User: What chemical problem does this site pose? The target is a DUF222 domain-containing protein from Mycobacteriaceae, possibly just one domain of it, and the design is a 74-residue minibinder.

Target: MLNPTCPELLRAVIANLDELVLPQLEGPHARSSVKNMKLLLTHVIHRLEHEGPELAADNAEKRVAITELVELAPDLDGAAELGRRLEKIPSAGSYVAVATLADEAGQLRQLAIDASLLVHGNTAALGQEKADELLAPLRRQLRAQLGRDLGAVAHITPSEVYDHKGA

Starting binder: MKFKHLPIVSDYLPGVDPDLEGIDLTDEVIEKIANELYKLAVKEYGDEEFAKKIKKVIKFYLFLISFIFKAEKR

Predicted starting complex, target first:
Amino acid sequence: MLNPTCPELLRAVIANLDELVLPQLEGPHARSSVKNMKLLLTHVIHRLEHEGPELAADNAEKRVAITELVELAPDLDGAAELGRRLEKIPSAGSYVAVATLADEAGQLRQLAIDASLLVHGNTAALGQEKADELLAPLRRQLRAQLGRDLGAVAHITPSEVYDHKGA
Amino acid sequence: MKFKHLPIVSDYLPGVDPDLEGIDLTDEVIEKIANELYKLAVKEYGDEEFAKKIKKVIKFYLFLISFIFKAEKR
Repeated sequence: MLNPTCPELLRAVIANLDELVLPQLEGPHARSSVKNMKLLLTHVIHRLEHEGPELAADNAEKRVAITELVELAPDLDGAAELGRRLEKIPSAGSYVAVATLADEAGQLRQLAIDASLLVHGNTAALGQEKADELLAPLRRQLRAQLGRDLGAVAHITPSEVYDHKGA
Repeated sequence: MKFKHLPIVSDYLPGVDPDLEGIDLTDEVIEKIANELYKLAVKEYGDEEFAKKIKKVIKFYLFLISFIFKAEKR
């Protein structure tokens, strides 16, 4: 692979914005726009480095969670069909394009949504305790996924800007 | 418009898919949307700290979409 890498090129763009462009800008709107561009580029760098492994982890975890839900609900109408749909979703191997992992993730996302809606639509018949038991595998996966999603945004987000009400 | 829906919202809140078409995503609108989704997350998970983290992620994605919307208008 030739140098520089895509992240290295983008870091160079950020450095040029900081060192050459921003000091020449006087308007607060223009300066704020450059700061927002840097936040976006920083986020893109993170995703270039981590999006593949994160999608792979999410996909593997969703397969486990949906499998567990189906196993806990052998008598729930529709659960066996969720299992059959899961078996039809192609599993990406290692070292594949991010787009392939994202296609798998989209299919698993929809299946997980449909599984959750099936349980919610049957809560009256199942009872709340059983419904919570069936949803627990999906909720555990979403806690793991949130940890990765939050890591992708928490280190580079302007959360103080959005949550900060002014001094 | 490529990002008129937020699939990440549906990950955490199944069956919730806000339609962003034609919405001016100002900071105030983003906060209002995120607060409504926060309330739904508290109800779904029974865990306010988890719901606050969901809110943080959703607000960032709304900010990304707002940046893209501004570029498309110009």

Reply: The binder has to cover a largely helical surface where leucines lie among charged side chains. The target's Leu142, Leu146 and Leu150 offer nonpolar surface, but Arg109, Arg139, Arg143 and Asp149 are close by, and burying a charge without a partner is costly. All structures and binding effects here are a model's predictions, with no assay behind them.

Mutations are always in the binder, and the partners they touch belong to the target. The baseline is the best design so far.

User: How does Phe60Leu + Phe67Tyr do against the start?

Reply: Both sit in the binder's third helix, Phe60 against His43 and Val153, and Phe67 against Leu40. The candidate comes out ahead in the prediction and becomes the baseline. Leu60 meets Val153, Ile156 and Pro158, while Tyr67 adds Asn36. Leucine may fit beside the target's loop more easily, though either mutation could be responsible.

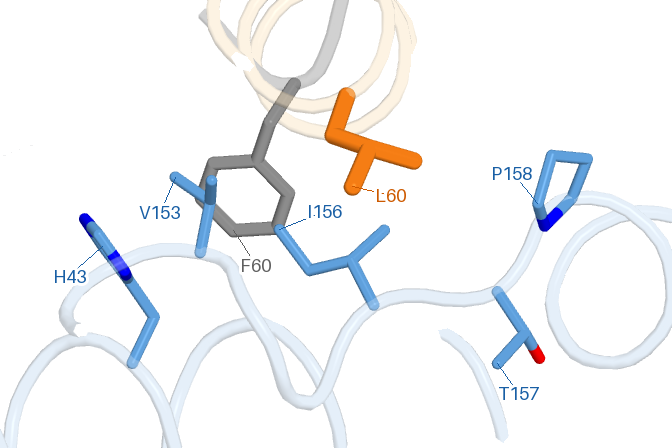
Phe60Leu near His43, Val153, Ile156 and Pro158, with the old side chain gray, the new one orange and target residues blue. These views use one predicted model apiece and draw its polar contacts as dashes; some don't hold up in repeat predictions, and the text doesn't count them.

User: What about Pro7Asp + Ile54Phe?

Reply: Pro7, in the first helix, rests on Arg109, and Ile54, in the third, on Leu146. The candidate is about level by the score, so the baseline stays. Asp7 forms a salt bridge with Arg109 and Phe54 keeps Leu146. An added ion pair may barely repay the cost of displacing water.

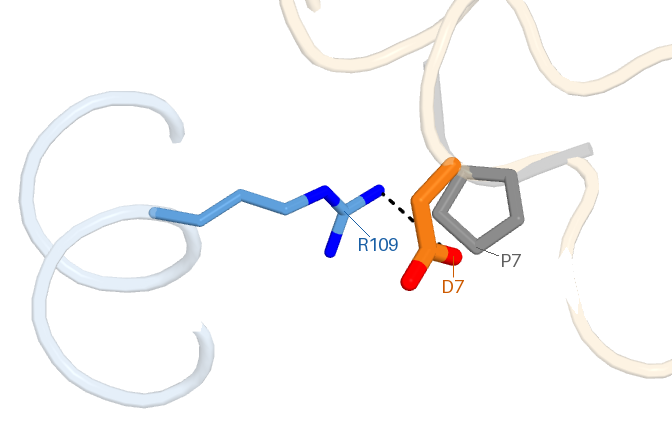
Pro7Asp beside the target's Arg109.

User: And Tyr12Phe + Glu44Lys?

Reply: Tyr12, in the first helix, contacts Leu142, Gln145 and Leu146, and hydrogen-bonds to Asp149 and the Leu146 backbone. Glu44, in the second, bonds to His120 and pairs with Arg139. This candidate falls far behind in the prediction, with no reliable binding arrangement. Losing the hydroxyl or putting a positive charge near Arg139 could each explain that.

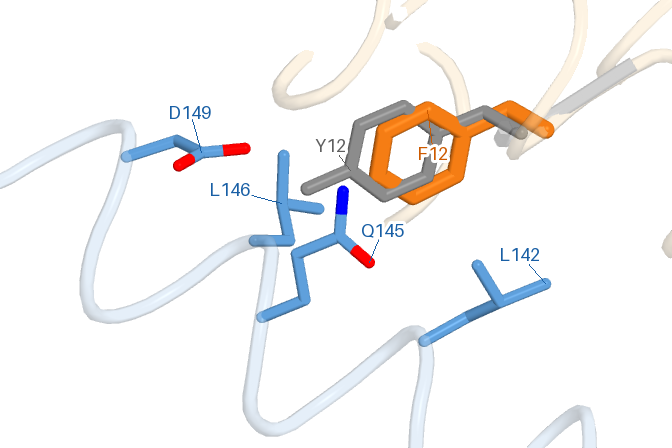
Tyr12Phe among Leu142, Gln145, Leu146 and Asp149.

User: What happens with Asp27Ser + Val57Asp?

Reply: Asp27, in the second helix, has no consistent partner, while Val57, in the third, lies against Leu146, Asp149 and Leu150. By the score, the result is far inferior. The binder shifts, Ser27 grazes Tyr162 and Lys165, and Asp57 sits near Asp149. Like charges meeting on a greasy patch are the likely trouble.

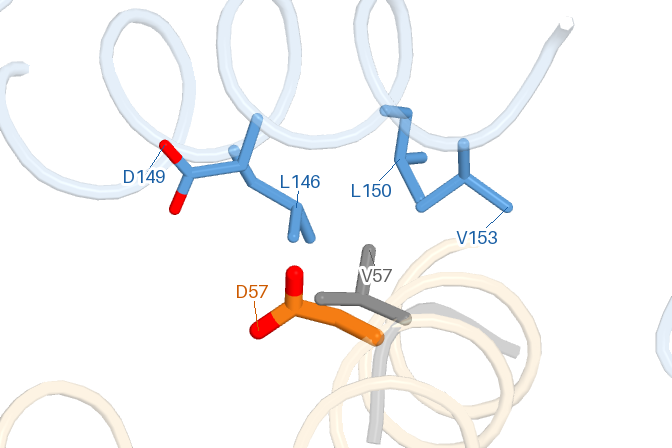
Val57Asp facing Leu146, Asp149, Leu150 and Val153.

User: How does Ile8Arg + Tyr61Met compare?

Reply: Ile8, in the first helix, touches Asp149, and Tyr61, in the third, has no lasting contact. The candidate comes out behind in the prediction. Arg8 pairs with Asp149 but also approaches Arg109, so repulsion may offset the attraction. Met61 only brushes Val153.

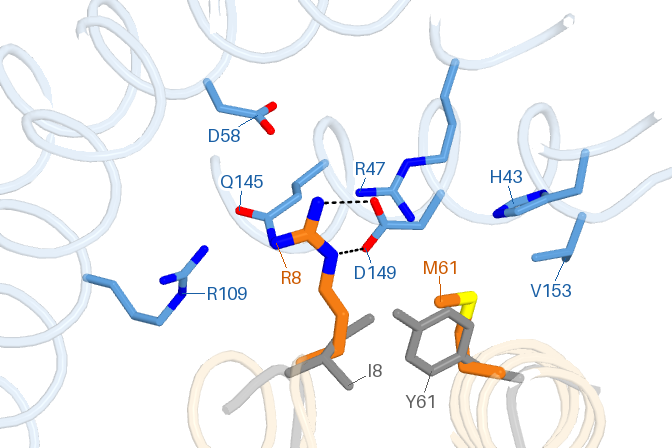
Ile8Arg + Tyr61Met with Arg109, Asp149 and Val153.

User: What of Tyr12Trp + Phe63Leu?

Reply: Tyr12 holds its two hydrogen bonds, and Phe63, in the third helix, leans on Pro158. The pair is far inferior by the score. Leu63 reaches Pro158, Val161 and Tyr162, and Trp12 covers Leu142, Leu146 and Asp149 but makes neither bond. Nonpolar contact probably cannot replace them.

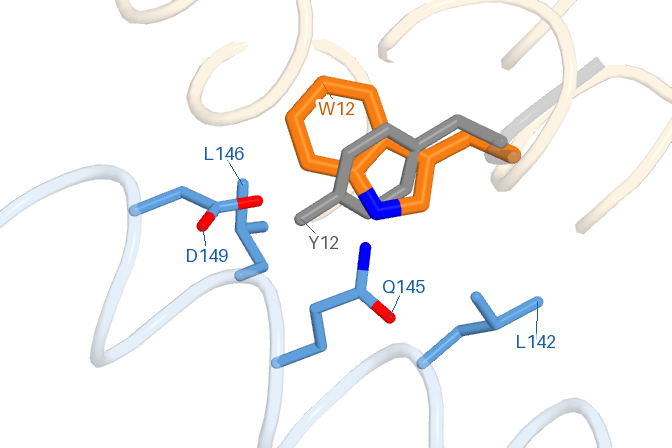
Tyr12Trp among Leu142, Gln145, Leu146 and Asp149.

User: And Asp11Glu + Glu31Tyr?

Reply: Asp11, in the first helix, pairs with Arg109 and hydrogen-bonds to Gln145. Glu31, in the second, has no regular partner. This candidate is superior by the score, and both mutations carry forward. Glu11 keeps those bonds and adds a salt bridge to Lys62, plausibly thanks to its extra methylene. Tyr31 skims Pro158, and the binder's Tyr67 now bonds to the Thr157 backbone.

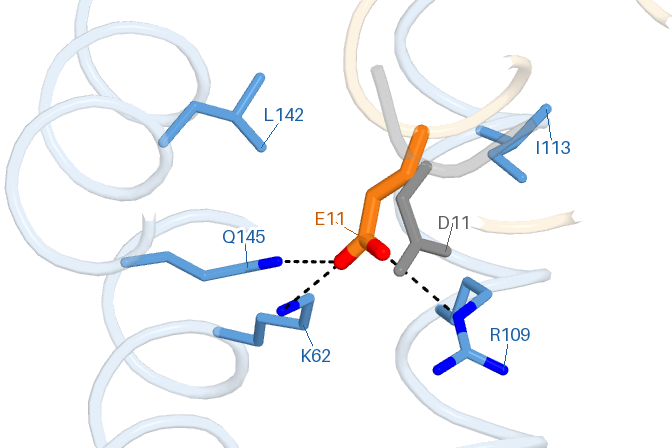
Asp11Glu with Lys62, Arg109 and Gln145.

User: How does Val57Leu + Phe69Lys fare?

Reply: Val57 lies on Leu146, Asp149 and Leu150, while Phe69, also in the third helix, makes no persistent contact. The candidate comes out ahead in the prediction and is the new baseline. Leu57 has the same partners and Lys69 has none, so the contacts leave the gain unexplained. Leucine may fill the space better, or lysine may suit a position facing water.

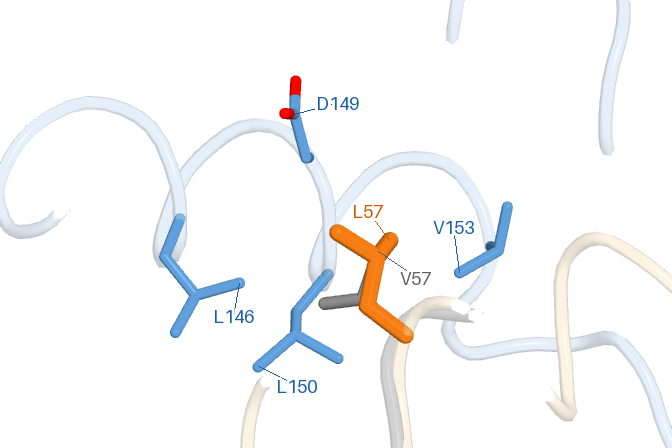
Val57Leu facing Leu146, Asp149, Leu150 and Val153.

User: What about Glu11Asp + Tyr67Phe?

Reply: Glu11 bridges Lys62 and Arg109, bonds to Gln145 and touches Leu142. Tyr67 meets Asn36 and Leu39 and bonds to the Thr157 backbone. Reverting both is inferior by the score. Asp11 loses Lys62 and Leu142, and Phe67 gains Leu40 but loses the hydrogen bond. Either missing polar link could matter.

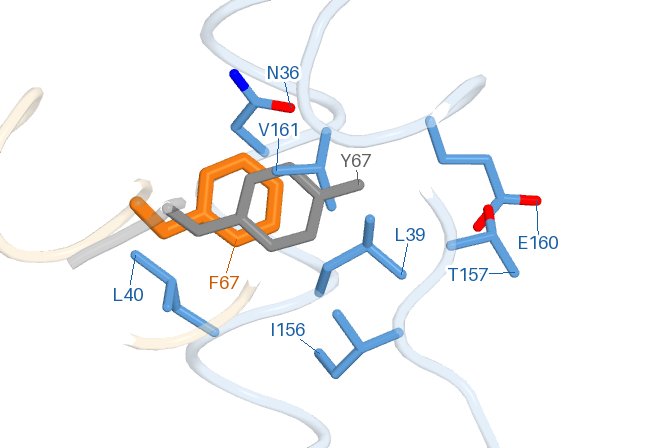
Tyr67Phe near Asn36, Leu39, Leu40 and Thr157.

User: And Tyr12Trp + Leu57Phe?

Reply: Both original residues touch Leu146 and Asp149, with Tyr12 also on Leu142 and Leu57 on Leu150. In the prediction, this candidate comes out far behind. Phe57 extends to Val153, but Trp12 again lacks the hydrogen bonds. Their loss is the recurring suspect, though two larger side chains may also crowd the patch.

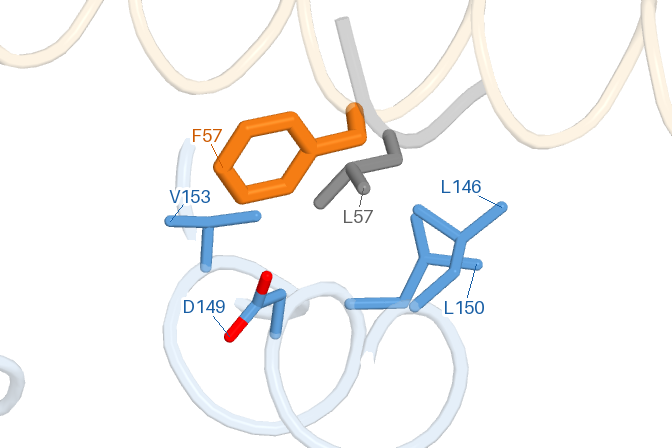
Leu57Phe facing Leu146, Asp149, Leu150 and Val153.

User: What does Asp27Tyr + Ala71Met do?

Reply: In this baseline Asp27 hydrogen-bonds to the Ser159 backbone, and Ala71, late in the third helix, has no stable partner. The candidate is far inferior by the score, and its placement on the target is uncertain. A bulky ring may be a poor substitute for that short polar link, but Met71 cannot be excluded.

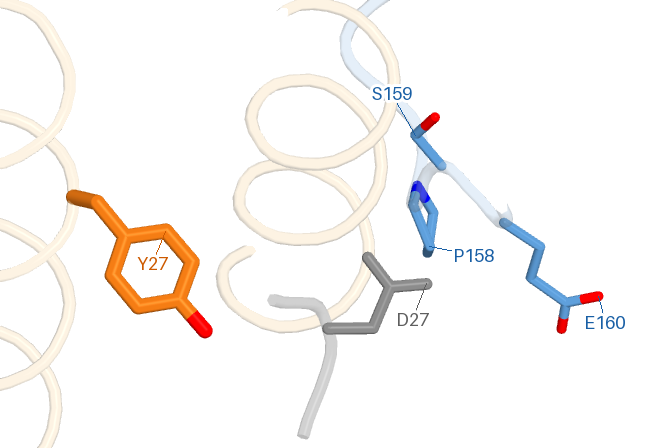
Asp27Tyr laid onto the earlier design's pose, near Pro158, Ser159 and Glu160.

User: How about Asp27Glu + Leu60Ile?

Reply: Asp27 bonds to Ser159, and Leu60 nestles against Val153 and Ile156. The pair comes out behind in the prediction. Glu27 trades Ser159 for Tyr162, while Ile60 keeps the same partners. The longer acid may overshoot, or isoleucine's branching near the backbone may suit the helix less well.

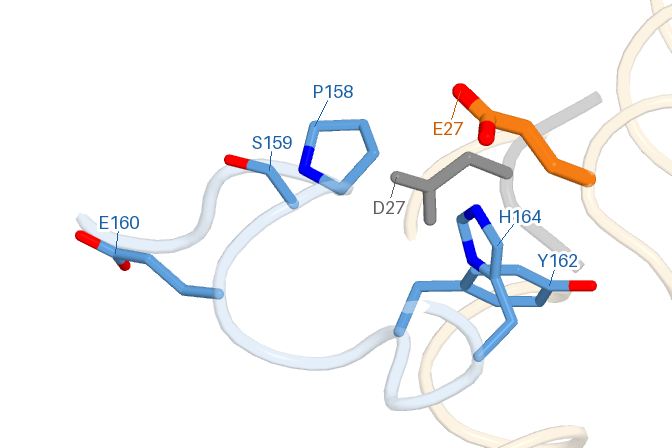
Asp27Glu near Ser159 and Tyr162.

User: And Lys53Val + Lys70Asn?

Reply: Both are in the third helix, where Lys53 lies across Leu146 and Leu150, and Lys70 just grazes Asn36 and Ser159. By the score, the candidate is inferior. Val53 reaches only Leu146, and Asn70 brushes Tyr162. Lysine's long hydrocarbon stem probably provides coverage that valine cannot.

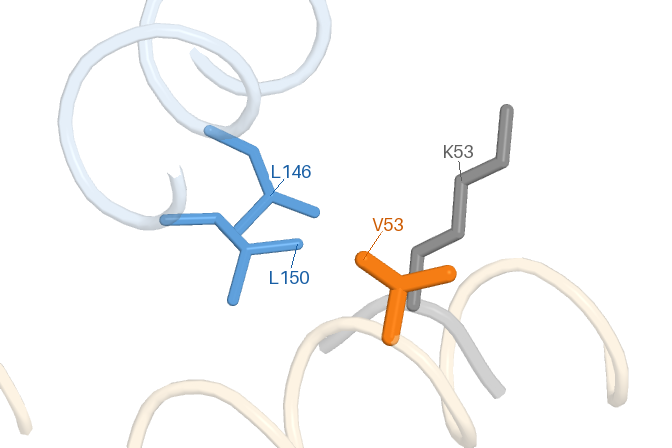
Lys53Val beside Leu146 and Leu150.

User: What about Glu11Ser + Phe63Trp?

Reply: Glu11 links Lys62, Arg109 and Gln145, and Phe63 rests on Thr157 and Pro158. This candidate ends up far behind in the prediction. The binder moves, Ser11 merely touches Arg109, Trp63 meets Ile156, and the binder's Tyr67 loses its hydrogen bond. Removing two salt bridges is probably costly, and the larger ring may contribute.

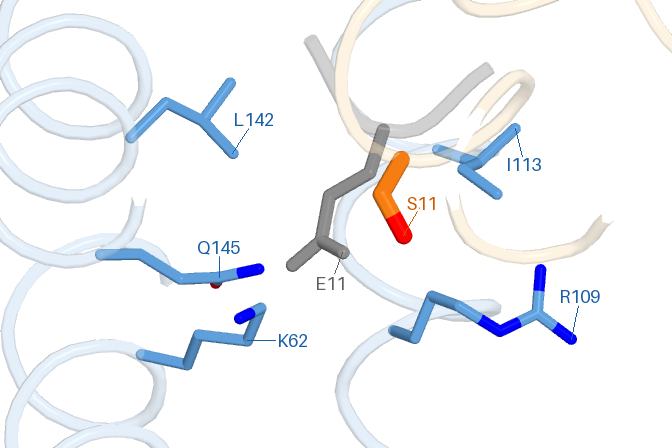
Glu11Ser with Lys62, Arg109 and Gln145.

User: How does Pro14Ile + Asp27Thr fare?

Reply: Pro14, in the loop after the first helix, sits on Ser116 and Leu117, and Asp27 bonds to Ser159. The result is far inferior by the score. Ile14 adds Ile113, but Thr27 only skims Tyr162, and the binder shifts, breaking its Tyr67 bond to Thr157. Proline's rigidity or the Ser159 link may help hold it in place.

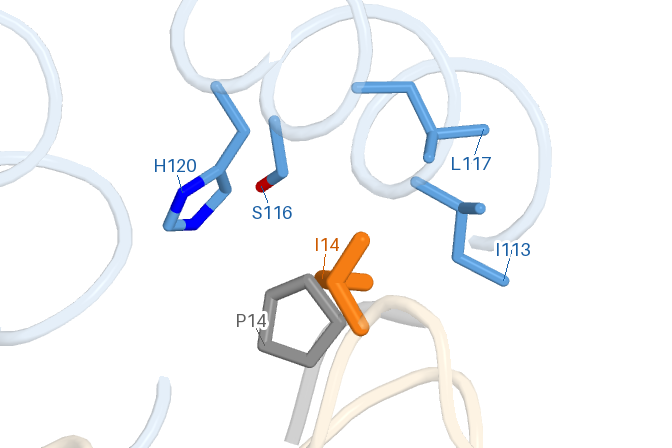
Pro14Ile near Ile113, Ser116 and Leu117.

User: And Phe50Tyr + Leu60Met?

Reply: Phe50, early in the third helix, covers Arg143 and Leu146, while Leu60 meets Val153 and Ile156. The candidate comes out behind in the prediction. Both replacements keep the same partners, so the contacts offer no explanation.

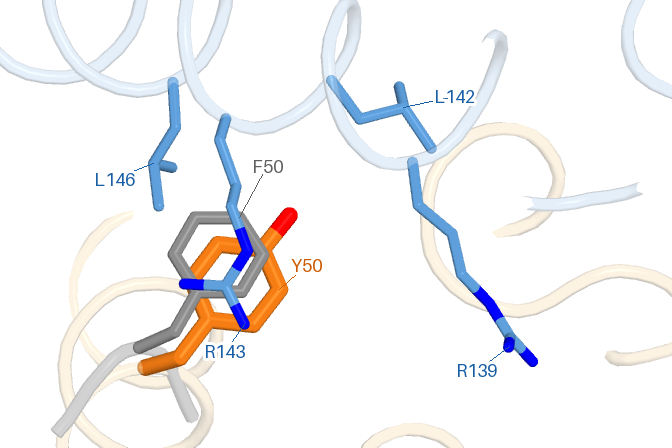
Phe50Tyr beside Arg143 and Leu146.

User: What happens with Glu11Asp + Leu60Phe?

Reply: Glu11 pairs with Lys62 and Arg109, and Leu60 touches Val153 and Ile156. Restoring these starting residues is far inferior by the score. Asp11 loses Lys62 and lies near the like-charged Asp149, while Phe60 adds His43. The binder shifts, and its Leu57 leaves Leu146. The ring may disturb the fit, compounding the shorter acid's loss.

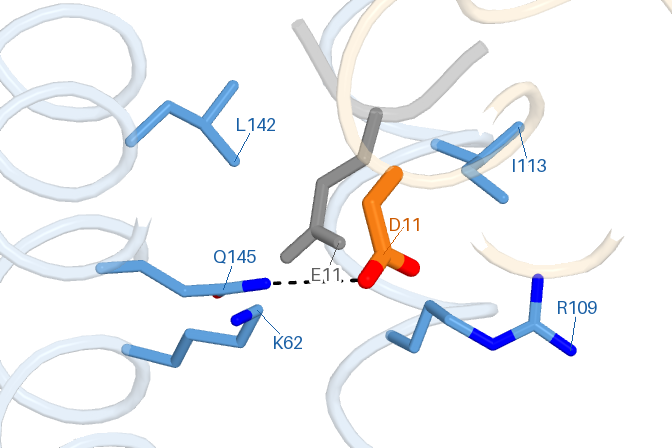
Glu11Asp with Lys62, Arg109 and Gln145.

User: And Tyr12Leu + Tyr67Trp?

Reply: Tyr12 bonds to Asp149 and the Leu146 backbone, and Tyr67 to the Thr157 backbone. The prediction puts this candidate far behind. Leu12 touches only Leu142, and Trp67 meets Asn36, Met37 and Leu40. All three hydrogen bonds vanish, which likely explains much of the drop.

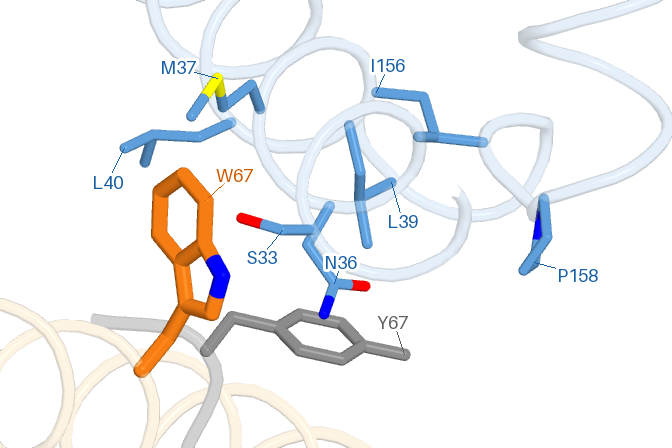
Tyr67Trp near Asn36, Met37 and Leu40.

User: Which design is best overall?

Reply: It carries Asp11Glu + Glu31Tyr + Val57Leu + Phe60Leu + Phe67Tyr + Phe69Lys. It is far superior to the start by the score, and its predicted interface is confident.

Final binder: MKFKHLPIVSEYLPGVDPDLEGIDLTDEVIYKIANELYKLAVKEYGDEEFAKKIKKLIKLYLFLISYIKKAEKR

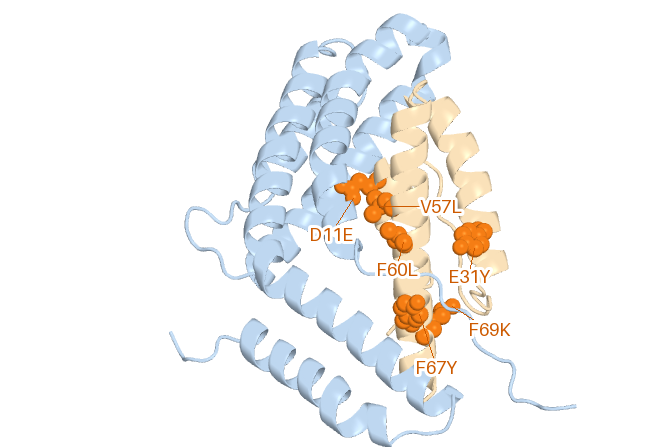
The whole final complex, with the target pale blue, the binder pale orange and side chains that differ from the start as orange spheres.

User: What does this target want from a binder?

Reply: The predictions favor a nonpolar center held by well-placed polar bonds, though paired mutations leave individual credit uncertain. In the binder, Phe50, the stem of Lys53 and Leu57 cover the target's Leu146 region, Leu60 fits Val153 and Ile156, and Pro14 and Phe63 flank them.

Among the binder's polar positions, the predictions favor tyrosine at 12 for Asp149 and the Leu146 backbone, and glutamate at 11 to reach both Lys62 and Arg109. Asp27 and Tyr67 hold the target's loop backbone, while Glu44 and Asp47 pair with Arg139 and Arg143.

They argue against removing those tyrosine hydroxyls, shortening the acid at 11, putting an acid at 57, or placing positive charges near the target's arginines. Extra bulk or an added salt bridge does not reliably improve predicted binding.